Designing a minibinder for a TetR family transcriptional regulator from Chloroflexota

Target sequence: MGKRRWLNCELVIGRAMVMADAAGSATAVSLTALAESLDVRALSLYNHVASLEDLQHGMAVAGVRLLLDELRVAAVGLVARPSLEAMAHAYGHFAHNHPGIYPLTVRAPEPDDAELGMLAQELV

Starting binder: HEEEREEKEKEIEIAKLLMEMIEERDPEAGEKVLEKLEEVDLDSEHGMKILYLFFLGVLNPRRGREKIIEEVEELIEEIEEELEQ

A model of the two together, with the target as the first chain:
Amino acid sequence: MGKRRWLNCELVIGRAMVMADAAGSATAVSLTALAESLDVRALSLYNHVASLEDLQHGMAVAGVRLLLDELRVAAVGLVARPSLEAMAHAYGHFAHNHPGIYPLTVRAPEPDDAELGMLAQELV
Amino acid sequence: HEEEREEKEKEIEIAKLLMEMIEERDPEAGEKVLEKLEEVDLDSEHGMKILYLFFLGVLNPRRGREKIIEEVEELIEEIEEELEQ
């Protein structure tokens, strides 16, 4: 039997993202199911997310960060056409492998330069 | 040539889907853009331009969505003019 984990926003969002992808939709994730999955009372989740809408927003932001990481890894050491082709394959794999969170990334607020990192300069 | 015309017609279809993705924030349009890009020759000038604008539309807020939409519209017009010749 493992130790009870202390709860933080990152753990809450991360678990919800796994559940959304397993269900194929972020709207399938309930706060009740999430609390049960984390072995906490639902009231404990409210210390970290104000609502289901807030949870979905957090998943969208985290999903964009994950997507950007995968695009950066795919483009490492490549430039121009090869870089774009590698990024296209990585994007397609992300959409396929993350059917729950991918739609949220399309509707998420656009990332700023800090979040884009070196991708911001490649796409000027 | 008929093969070239068919390719340009596919490119226009893809660019219009890209417009839907950007304007409506439609995730299904985004998936279709990438699926249909597999059907075109990315060595072509237009195919690579569409892919570039796709990532600008997804990732680059500095230009703004409206400016990127204008660039996609200009690309569609360019391809349509080529079909008229």
């Amino acid at each position: 039997m493992g130790k009870r984990r202390w709860l933080n926003c990152e753990l809450v969002i991360g678990r919800a993202m796994v559940m959304a992808d397993a269900a194929g939709s972020a709207t399938a994730v309930s706060l009740t199911a999430l609390a049960e999955s984390l072995d906490v009372r639902a009231l404990s989740l409210y210390n970290h997310v104000a609502s289901l809408e807030d949870l979905q927003h957090g998943m969208a932001v985290a999903g964009v960060r994950l997507l950007l990481d995968e695009l950066r890894v795919a483009a490492v050491g490549l430039v121009a056409r090869p870089s774009l082709e590698a990024m296209a394959h990585a994007y397609g794999h992300f959409a396929h492998n993350h059917p729950g969170i991918y739609p949220l990334t399309v509707r998420a607020p656009e990332p700023d330069d800090a979040e884009l990192g070196m991708l911001a300069q490649e796409l000027v | 040539h008929e093969e070239e015309r068919e390719e340009k017609e596919k490119e226009i279809e893809i660019a219009k889907l890209l417009m839907e993705m950007i304007e409506e924030r439609d995730p299904e349009a985004g998936e279709k853009v990438l699926e249909k890009l597999e059907e075109v020759d990315l060595d072509s000038e237009h195919g690579m331009k569409i892919l570039y604008l796709f990532f600008l539309g997804v990732l680059n807020p500095r230009r703004g969505r409206e400016k990127i939409i204008e660039e996609v519209e200009e690309l569609i017009e360019e391809i349509e003019e080529e079909l008229e010749q």

All structures and effects on binding described here are computed predictions, and none has been measured.

1. If I introduce Y52Q+F54L into the starting binder, does predicted binding go down? Yes, it drops sharply. Both swaps remove aromatic rings from the binder's third helix. Y52 lies against target L84 and L123 and hydrogen-bonds to the backbone of V124, while F54 rests on target Y91. The variant cannot be placed reliably on the target. Losing ring surface is a plausible cause, though this step cannot divide the blame. The starting binder remains the best design so far.

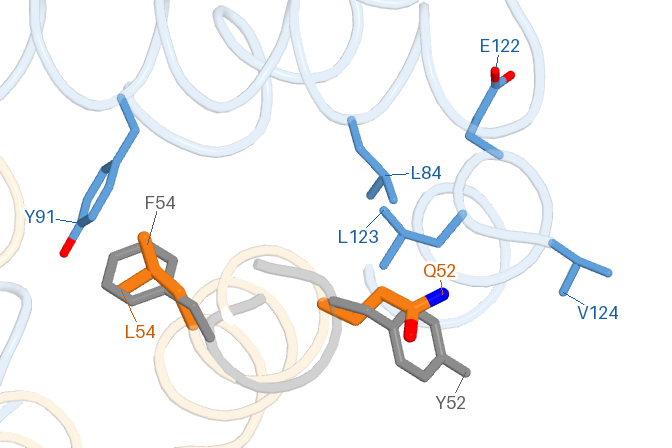
Y52Q+F54L near target L84, Y91, L123 and V124, with old side chains in gray, new ones in orange and target residues in blue. Only one of the repeated predictions is pictured each time, with dashes for its possible hydrogen bonds; a bond that most other predictions lack is treated as absent in the text.

2. Does L56F+R65S give the target a stronger partner than the best design so far? No, a much weaker one is predicted. Binder L56, in the third helix, sits against target L123, and binder R65, in the fourth, only grazes target E110. With both swaps, no dependable binding arrangement emerges. Phenylalanine may be too bulky for the space beside L123, but the loss of the arginine could also matter.

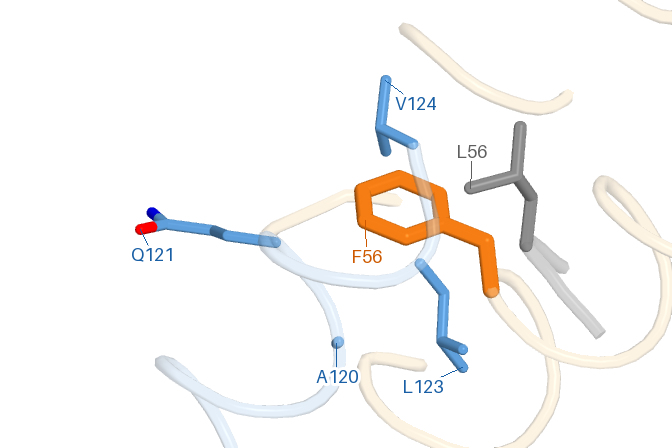
L56F beside target A120, Q121, L123 and V124.

3. Would the F55L+R62A variant bind the target more weakly than the best design so far, or more strongly? More weakly, the model predicts. Binder F55, in the third helix, nestles among target L71, M87, A88, Y91 and L123, whereas leucine reaches only L84 and M87. In the loop after that helix, binder R62 forms a salt bridge with target D113; alanine gives this up and lies against E110. Binder L51, Y52 and L56 lose packing too. An underfilled hydrophobic pocket and a missing charge pair could each contribute.

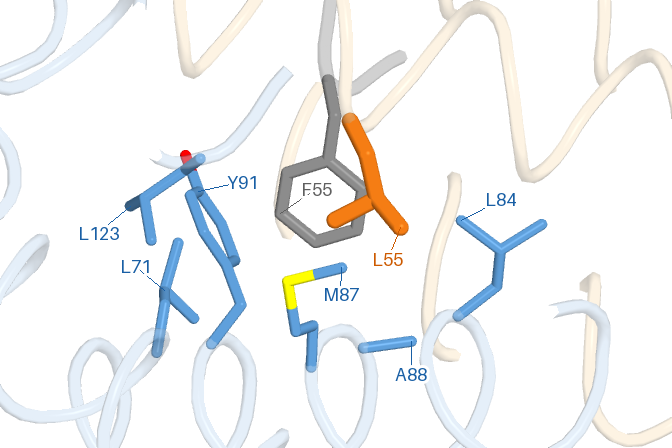
F55L among target L71, L84, M87, A88, Y91 and L123.

4. Is the E38L variant a weaker or stronger partner for the target? Weaker, it appears from the prediction. Binder E38, in the second helix, has no lasting contact with the target, and leucine merely brushes target H89. Elsewhere, binder Y52 leaves target L84, R62 loses its salt bridge to target D113, and R63 loses its hydrogen bond to the backbone of target V124. The local contacts do not explain these losses.

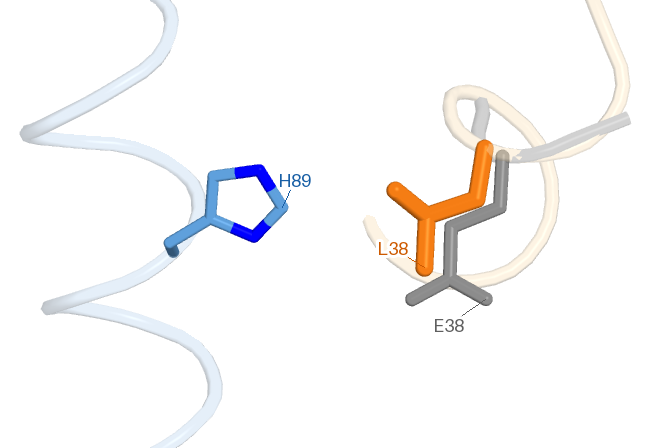
E38L next to target H89.

5. Would L59F be considered an affinity-maturing change? No, predicted affinity stays flat. Binder L59, at the end of the third helix, meets a hydrophobic patch of target L68, L71, L116 and L123. Phenylalanine keeps these partners and adds target P111, while binder F55 picks up target L84. The patch seems to have room for a ring, but leucine may already cover it well enough. L59 stays.

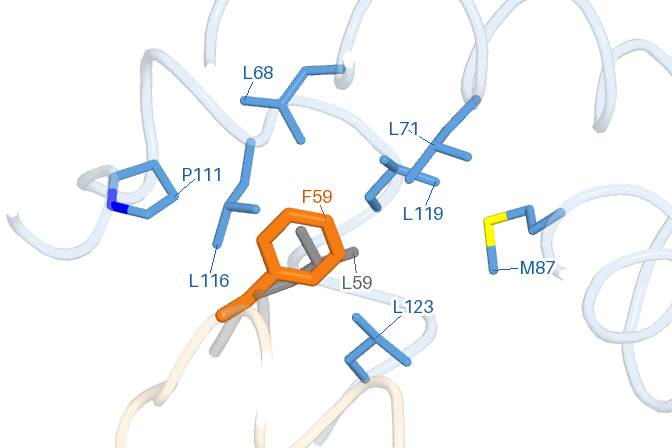
L59F among target L68, L71, P111, L116 and L123.

6. If I introduce L51V+R65F, does binding go down? Yes, it is predicted to fall steeply. Binder L51, in the third helix, lies against target L84 and A88. The variant settles into a different pose, with V51 against target V64, and F65 does not keep even the arginine's light touch on target E110. Valine is shorter than leucine and less suited to a helix, which might unseat the binder, but neither swap is tested alone.

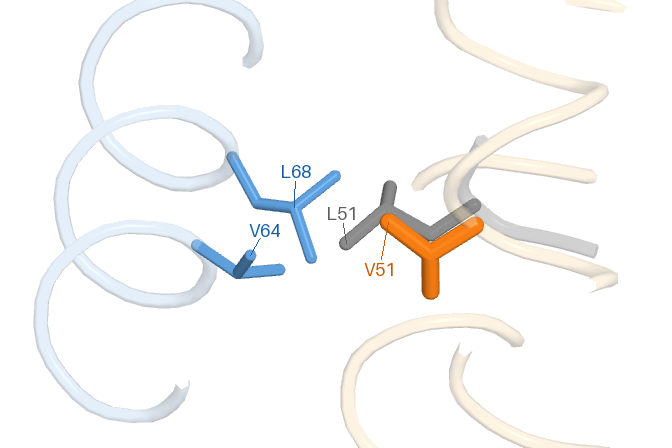
L51V near target V64 and L68, with the old binder superimposed on the new pose.

7. Does G30A+S44D give the target a stronger partner than the best design so far? Yes, a stronger partner is predicted. Binder G30, in the second helix, just reaches target Y102, and alanine lightly touches both Y91 and Y102. Binder position 44, in the following loop, stays clear of the target with either residue. Binder L42 gains packing on target E85, while Y52 loses target L84. Such small shifts explain little. Alanine may steady its helix, and aspartate may favor the start of the next, but the credit belongs to the pair. Both swaps are carried forward.

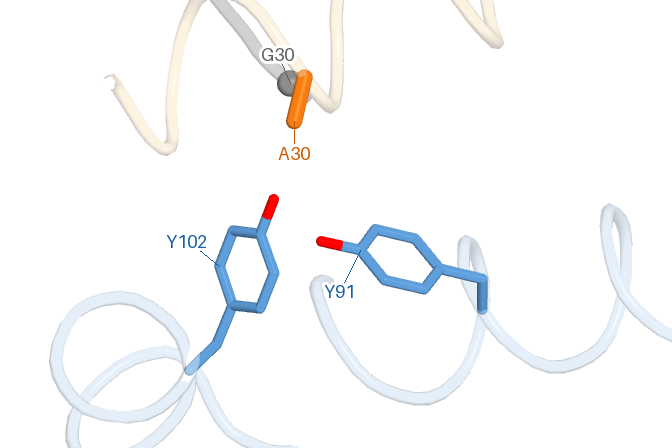
G30A beside target Y91 and Y102.

8. Would the Y52F+R62L variant bind the target more weakly than the best design so far, or more strongly? Far more weakly, by the model's estimate. Binder Y52 rests on target L123 and hydrogen-bonds to the backbone of V124; phenylalanine, lacking the hydroxyl, only packs against V124. Binder R62 here just skims target E110 and D113, and its replacement puts an oily side chain against the acidic E110. Binder R25 and E31 also lose hold of target R107 and A95, respectively. Removing either polar group could be responsible.

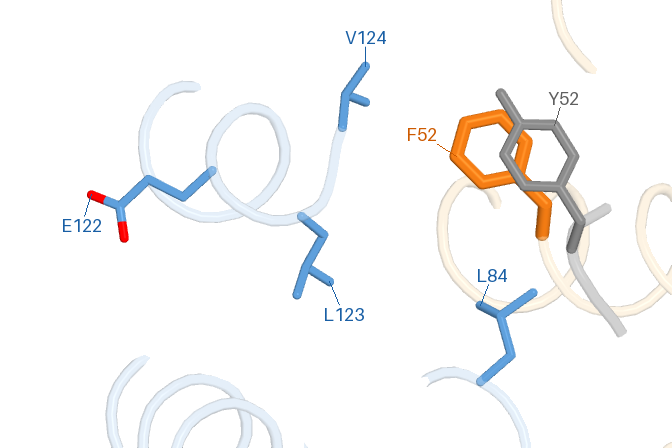
Y52F near target L84, E122, L123 and V124.

9. Is the F55Y variant a weaker or stronger partner for the target? Much weaker, it appears in the model. The swap adds only a hydroxyl to the binder ring held among target L71, M87, A88, Y91 and L123, yet no convincing complex is found. The likely reason is that this largely nonpolar pocket offers the hydroxyl neither room nor a hydrogen-bond partner to make up for the water it must shed.

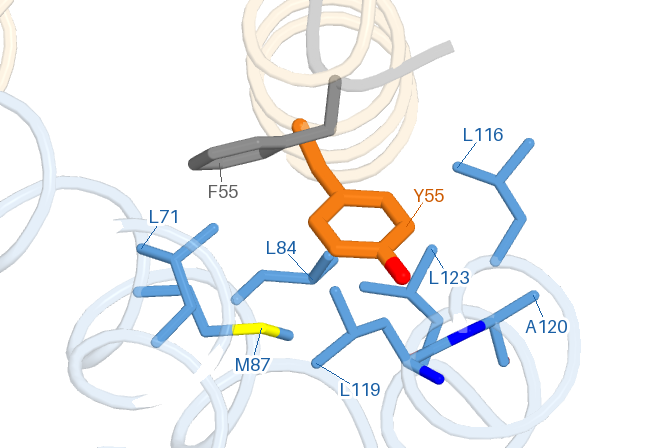
F55Y among target L71, L84, M87, L116 and L123.

10. Would R63F be considered an affinity-maturing change? No, computed affinity is about level. Binder R63, at the start of the fourth helix, hydrogen-bonds to the backbone of target V124. Phenylalanine loses that bond and only glances off target E110, while binder L56 and P61 gain packing on target V124 and Q121, respectively. Either the bond is worth little or the new packing offsets it. The swap is not kept.

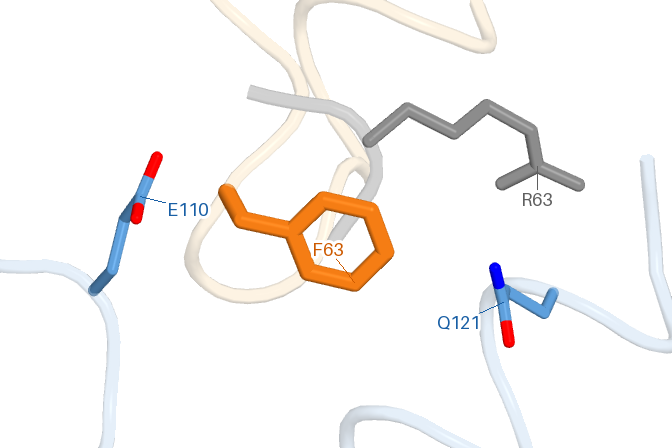
R63F near target E110 and Q121, with the old binder superimposed on the new pose.

11. If I introduce R25Y+L59T, does binding go down? Yes, the model predicts a large drop. Binder R25, in the loop before the second helix, lies along target R107, and binder L59 covers target L68, L71, L116 and L123. The variant has no well-defined place on the target. Small, polar threonine seems a poor match for a patch that accepts leucine and phenylalanine, although R25Y may share the blame.

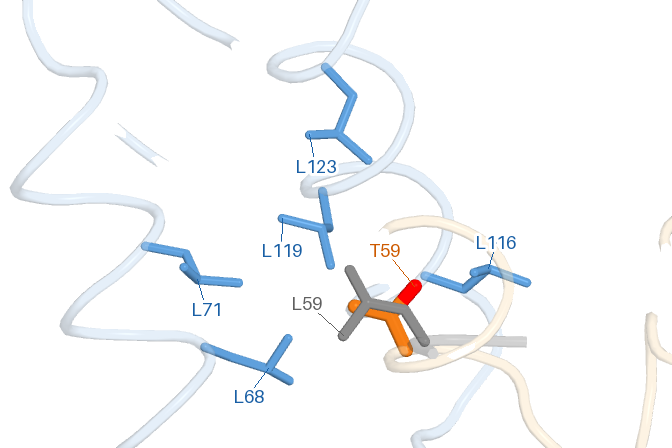
L59T facing target L68, L71, L116, L119 and L123.

12. Does E31L give the target a stronger partner than the best design so far? Yes, the prediction is for a stronger one. Binder E31, in the second helix, presses against target A95 and Y102 without forming a salt bridge. Leucine keeps both partners and adds target Y91. A methyl group and two aromatic rings probably suit a hydrophobic side chain better than an unpaired charge. Farther off, binder Y52 gains packing on target V124 and binder L59 loses target L123. E31L joins G30A+S44D in the best design so far.

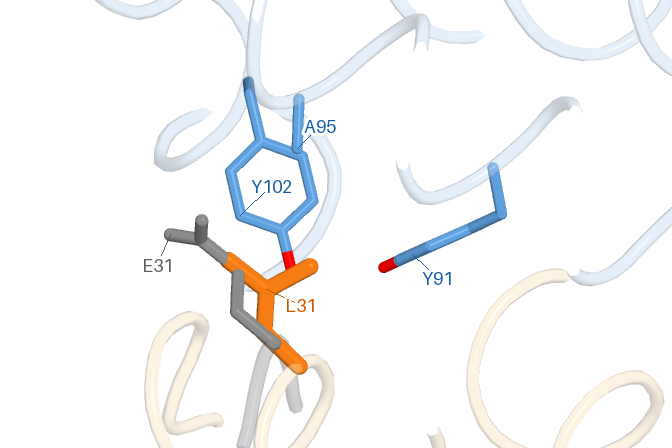
E31L among target Y91, A95 and Y102.

13. Would the F54L variant bind the target more weakly than the best design so far, or more strongly? Far more weakly, most likely, going by the prediction. Binder F54 rests on target Y91, and leucine fails to hold that contact. Binder L59 regains target L123, which does not make up the loss. The broad ring appears necessary to engage Y91, and this swap alone might account for the result of step 1.

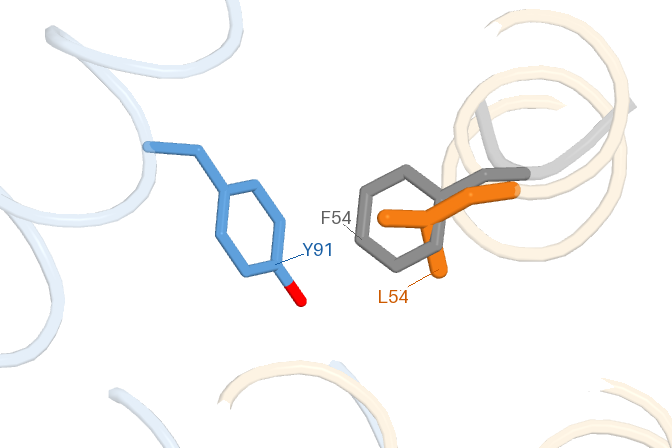
F54L beside target Y91.

14. Is the D26K variant a weaker or stronger partner for the target? Weaker, the calculation suggests. Binder position 26, just before the second helix, has only a fleeting contact with target V106 as either residue, and the variant loses the packing of binder Y52 on target V124. Contacts at the swap give no explanation. Aspartate may cap the helix, or lysine may be unwelcome near the positive charge of target R107.

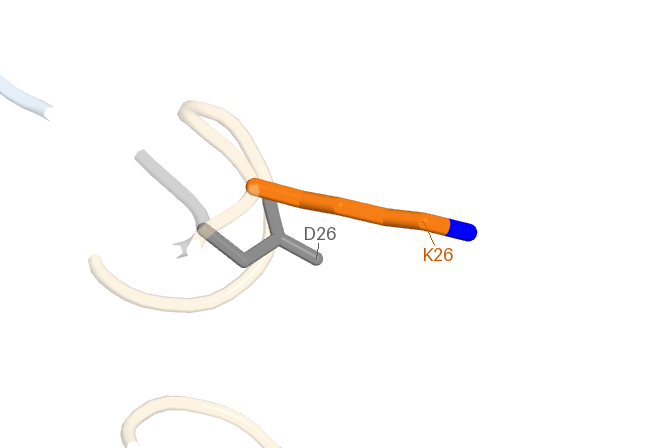
D26K, with no target residue close enough to be drawn.

15. Would F55W be considered an affinity-maturing change? No, modelled affinity is essentially unchanged. Binder F55 now sits among target L71, L84, M87, A88 and Y91. Tryptophan keeps them all and hydrogen-bonds to the backbone of L84. Around it, binder Y52 shifts from target V124 to L123, and binder L59 trades target L68 for L116. Unlike the tyrosine hydroxyl, the indole NH finds a partner, which may be why this larger ring is tolerated. F55 stays.

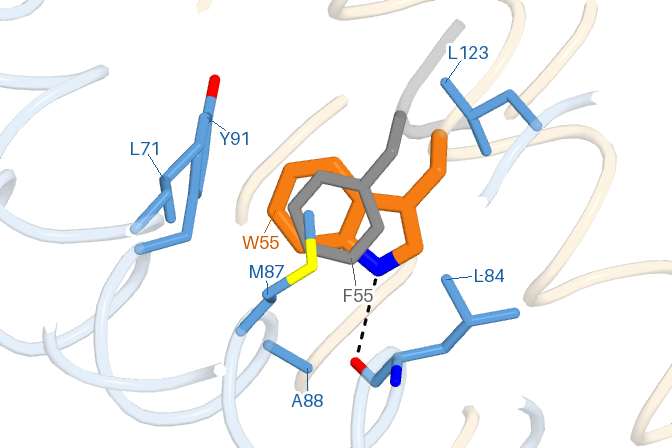
F55W among target L71, L84, M87, A88, Y91 and L123.

16. If I introduce D26W+F55H, does binding go down? Yes, predicted binding drops a long way, and no trustworthy pose remains. Histidine puts a smaller, more polar ring where binder F55 fills the pocket around target M87. Tryptophan replaces binder D26, which hardly reaches target V106. Other swaps at each position have already lowered predicted binding, so either or both could be at fault.

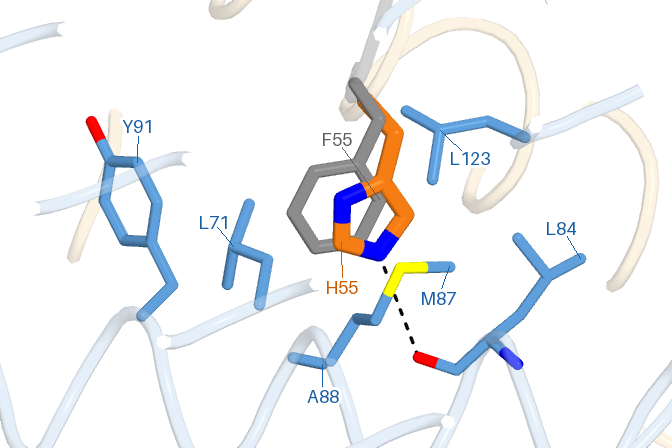
F55H among target L71, L84, M87, A88, Y91 and L123.

17. Does F54Y give the target a stronger partner than the best design so far? No, a weaker one in the model. The packing of binder F54 against target Y91 dwindles to a light touch with tyrosine. Perhaps the hydroxyl pushes the ring out of place. The predicted loss is smaller than with leucine, which suggests that a ring helps here and a fully nonpolar ring helps most.

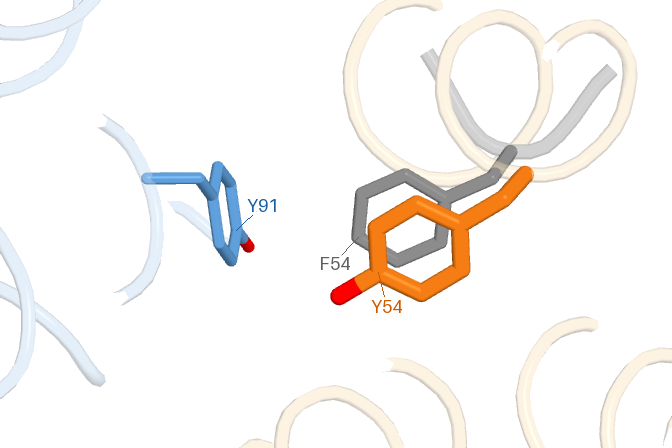
F54Y beside target Y91.

18. Would the L59F+R62K variant bind the target more weakly than the best design so far, or more strongly? Probably neither; the predictions are roughly equal. Binder L59 now contacts target L68 and L71, and phenylalanine extends this to L67, P111 and L123. Binder R62 forms salt bridges with target E110 and D113, plus a backbone hydrogen bond to E110; lysine keeps only the bridge to D113. Binder F55 and L56 gain target L123 and binder R25 gains a hydrogen bond to target R107, while Y52 loses target V124. Since L59F made little difference in step 5, lysine may be an adequate substitute, though gains and losses could be cancelling. Neither swap is kept.

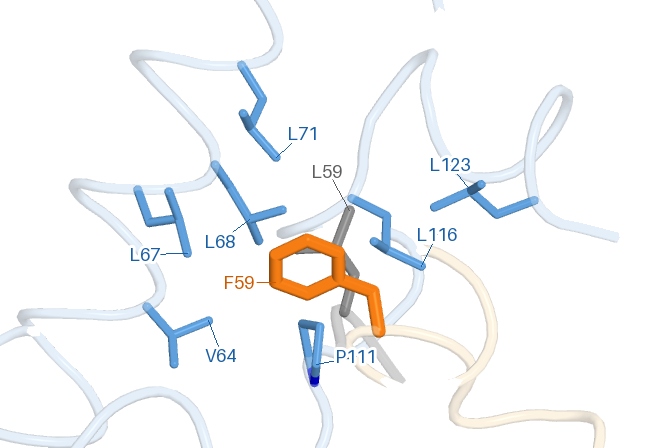
L59F among target L67, L68, L71, P111 and L123.

19. Is the E7R+E78K variant a weaker or stronger partner for the target? Apparently neither, according to the model. Binder positions 7 and 78, in the first and fourth helices, have no sustained contact with the target before or after. Reversing these charges away from the interface seems to matter little, and the swaps are left out.

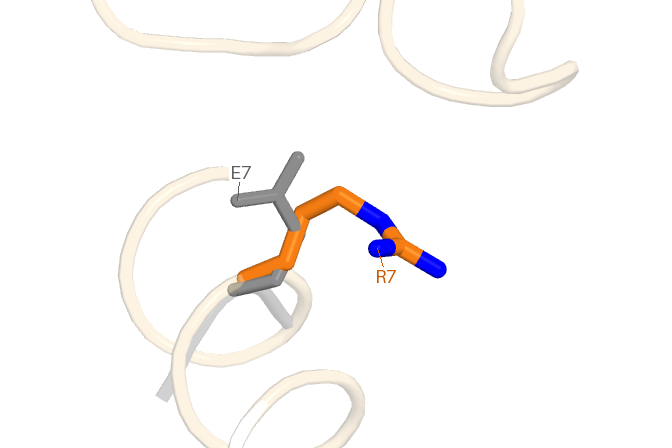
E7R, with no target residue near enough to be drawn.

The best design overall is that of step 12, carrying G30A+E31L+S44D. It has a confidently modelled interface and is predicted to bind far better than the starting binder.

Final binder: HEEEREEKEKEIEIAKLLMEMIEERDPEAALKVLEKLEEVDLDDEHGMKILYLFFLGVLNPRRGREKIIEEVEELIEEIEEELEQ

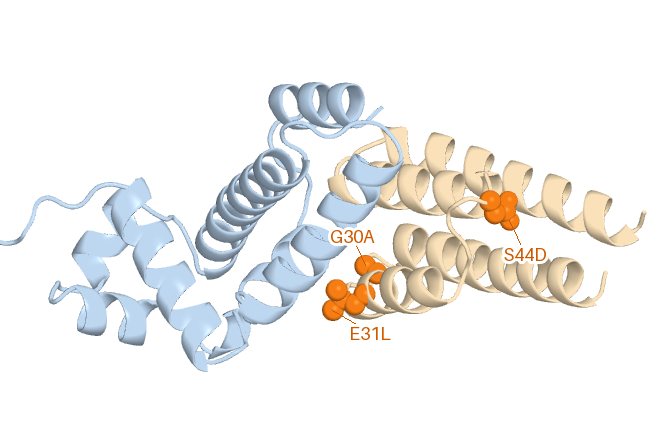
The whole final complex, with the target in pale blue, the binder in pale orange and the side chains that differ from the start as orange spheres.

For this target, the predictions favor a hydrophobic interface carried by the binder's second and third helices. Binder position 55 needs a large aromatic ring, phenylalanine or tryptophan, for the pocket of target L71, L84, M87, A88 and Y91. Position 54 does best with phenylalanine against target Y91, which binder L34 and V58 also cover. Position 31 prefers leucine to glutamate among target Y91, A95 and Y102, and position 59 takes leucine or phenylalanine against target L68 and L71. A30 and D44 are favored as a pair.

At the edges, the favored design keeps a positive side chain at binder position 62, facing target E110 and D113. Binder P27 lies against target Y102, P103, V106 and R107, and binder D43 pairs with target R81, though neither is varied here. Binder L51, Y52 and L56 are safest left alone, with the caveat that they are changed only in paired swaps.

The predictions argue against tyrosine at binder position 54 or 55, leucine at 54 or 38, and lysine at 26. Smaller or polar side chains at 55 and 59, and uncharged ones at 62, also fare poorly, though apart from F55Y only in pairs. Extra contacts alone do not ensure a predicted gain; the one single swap that brings one matches a nonpolar side chain to a largely nonpolar patch.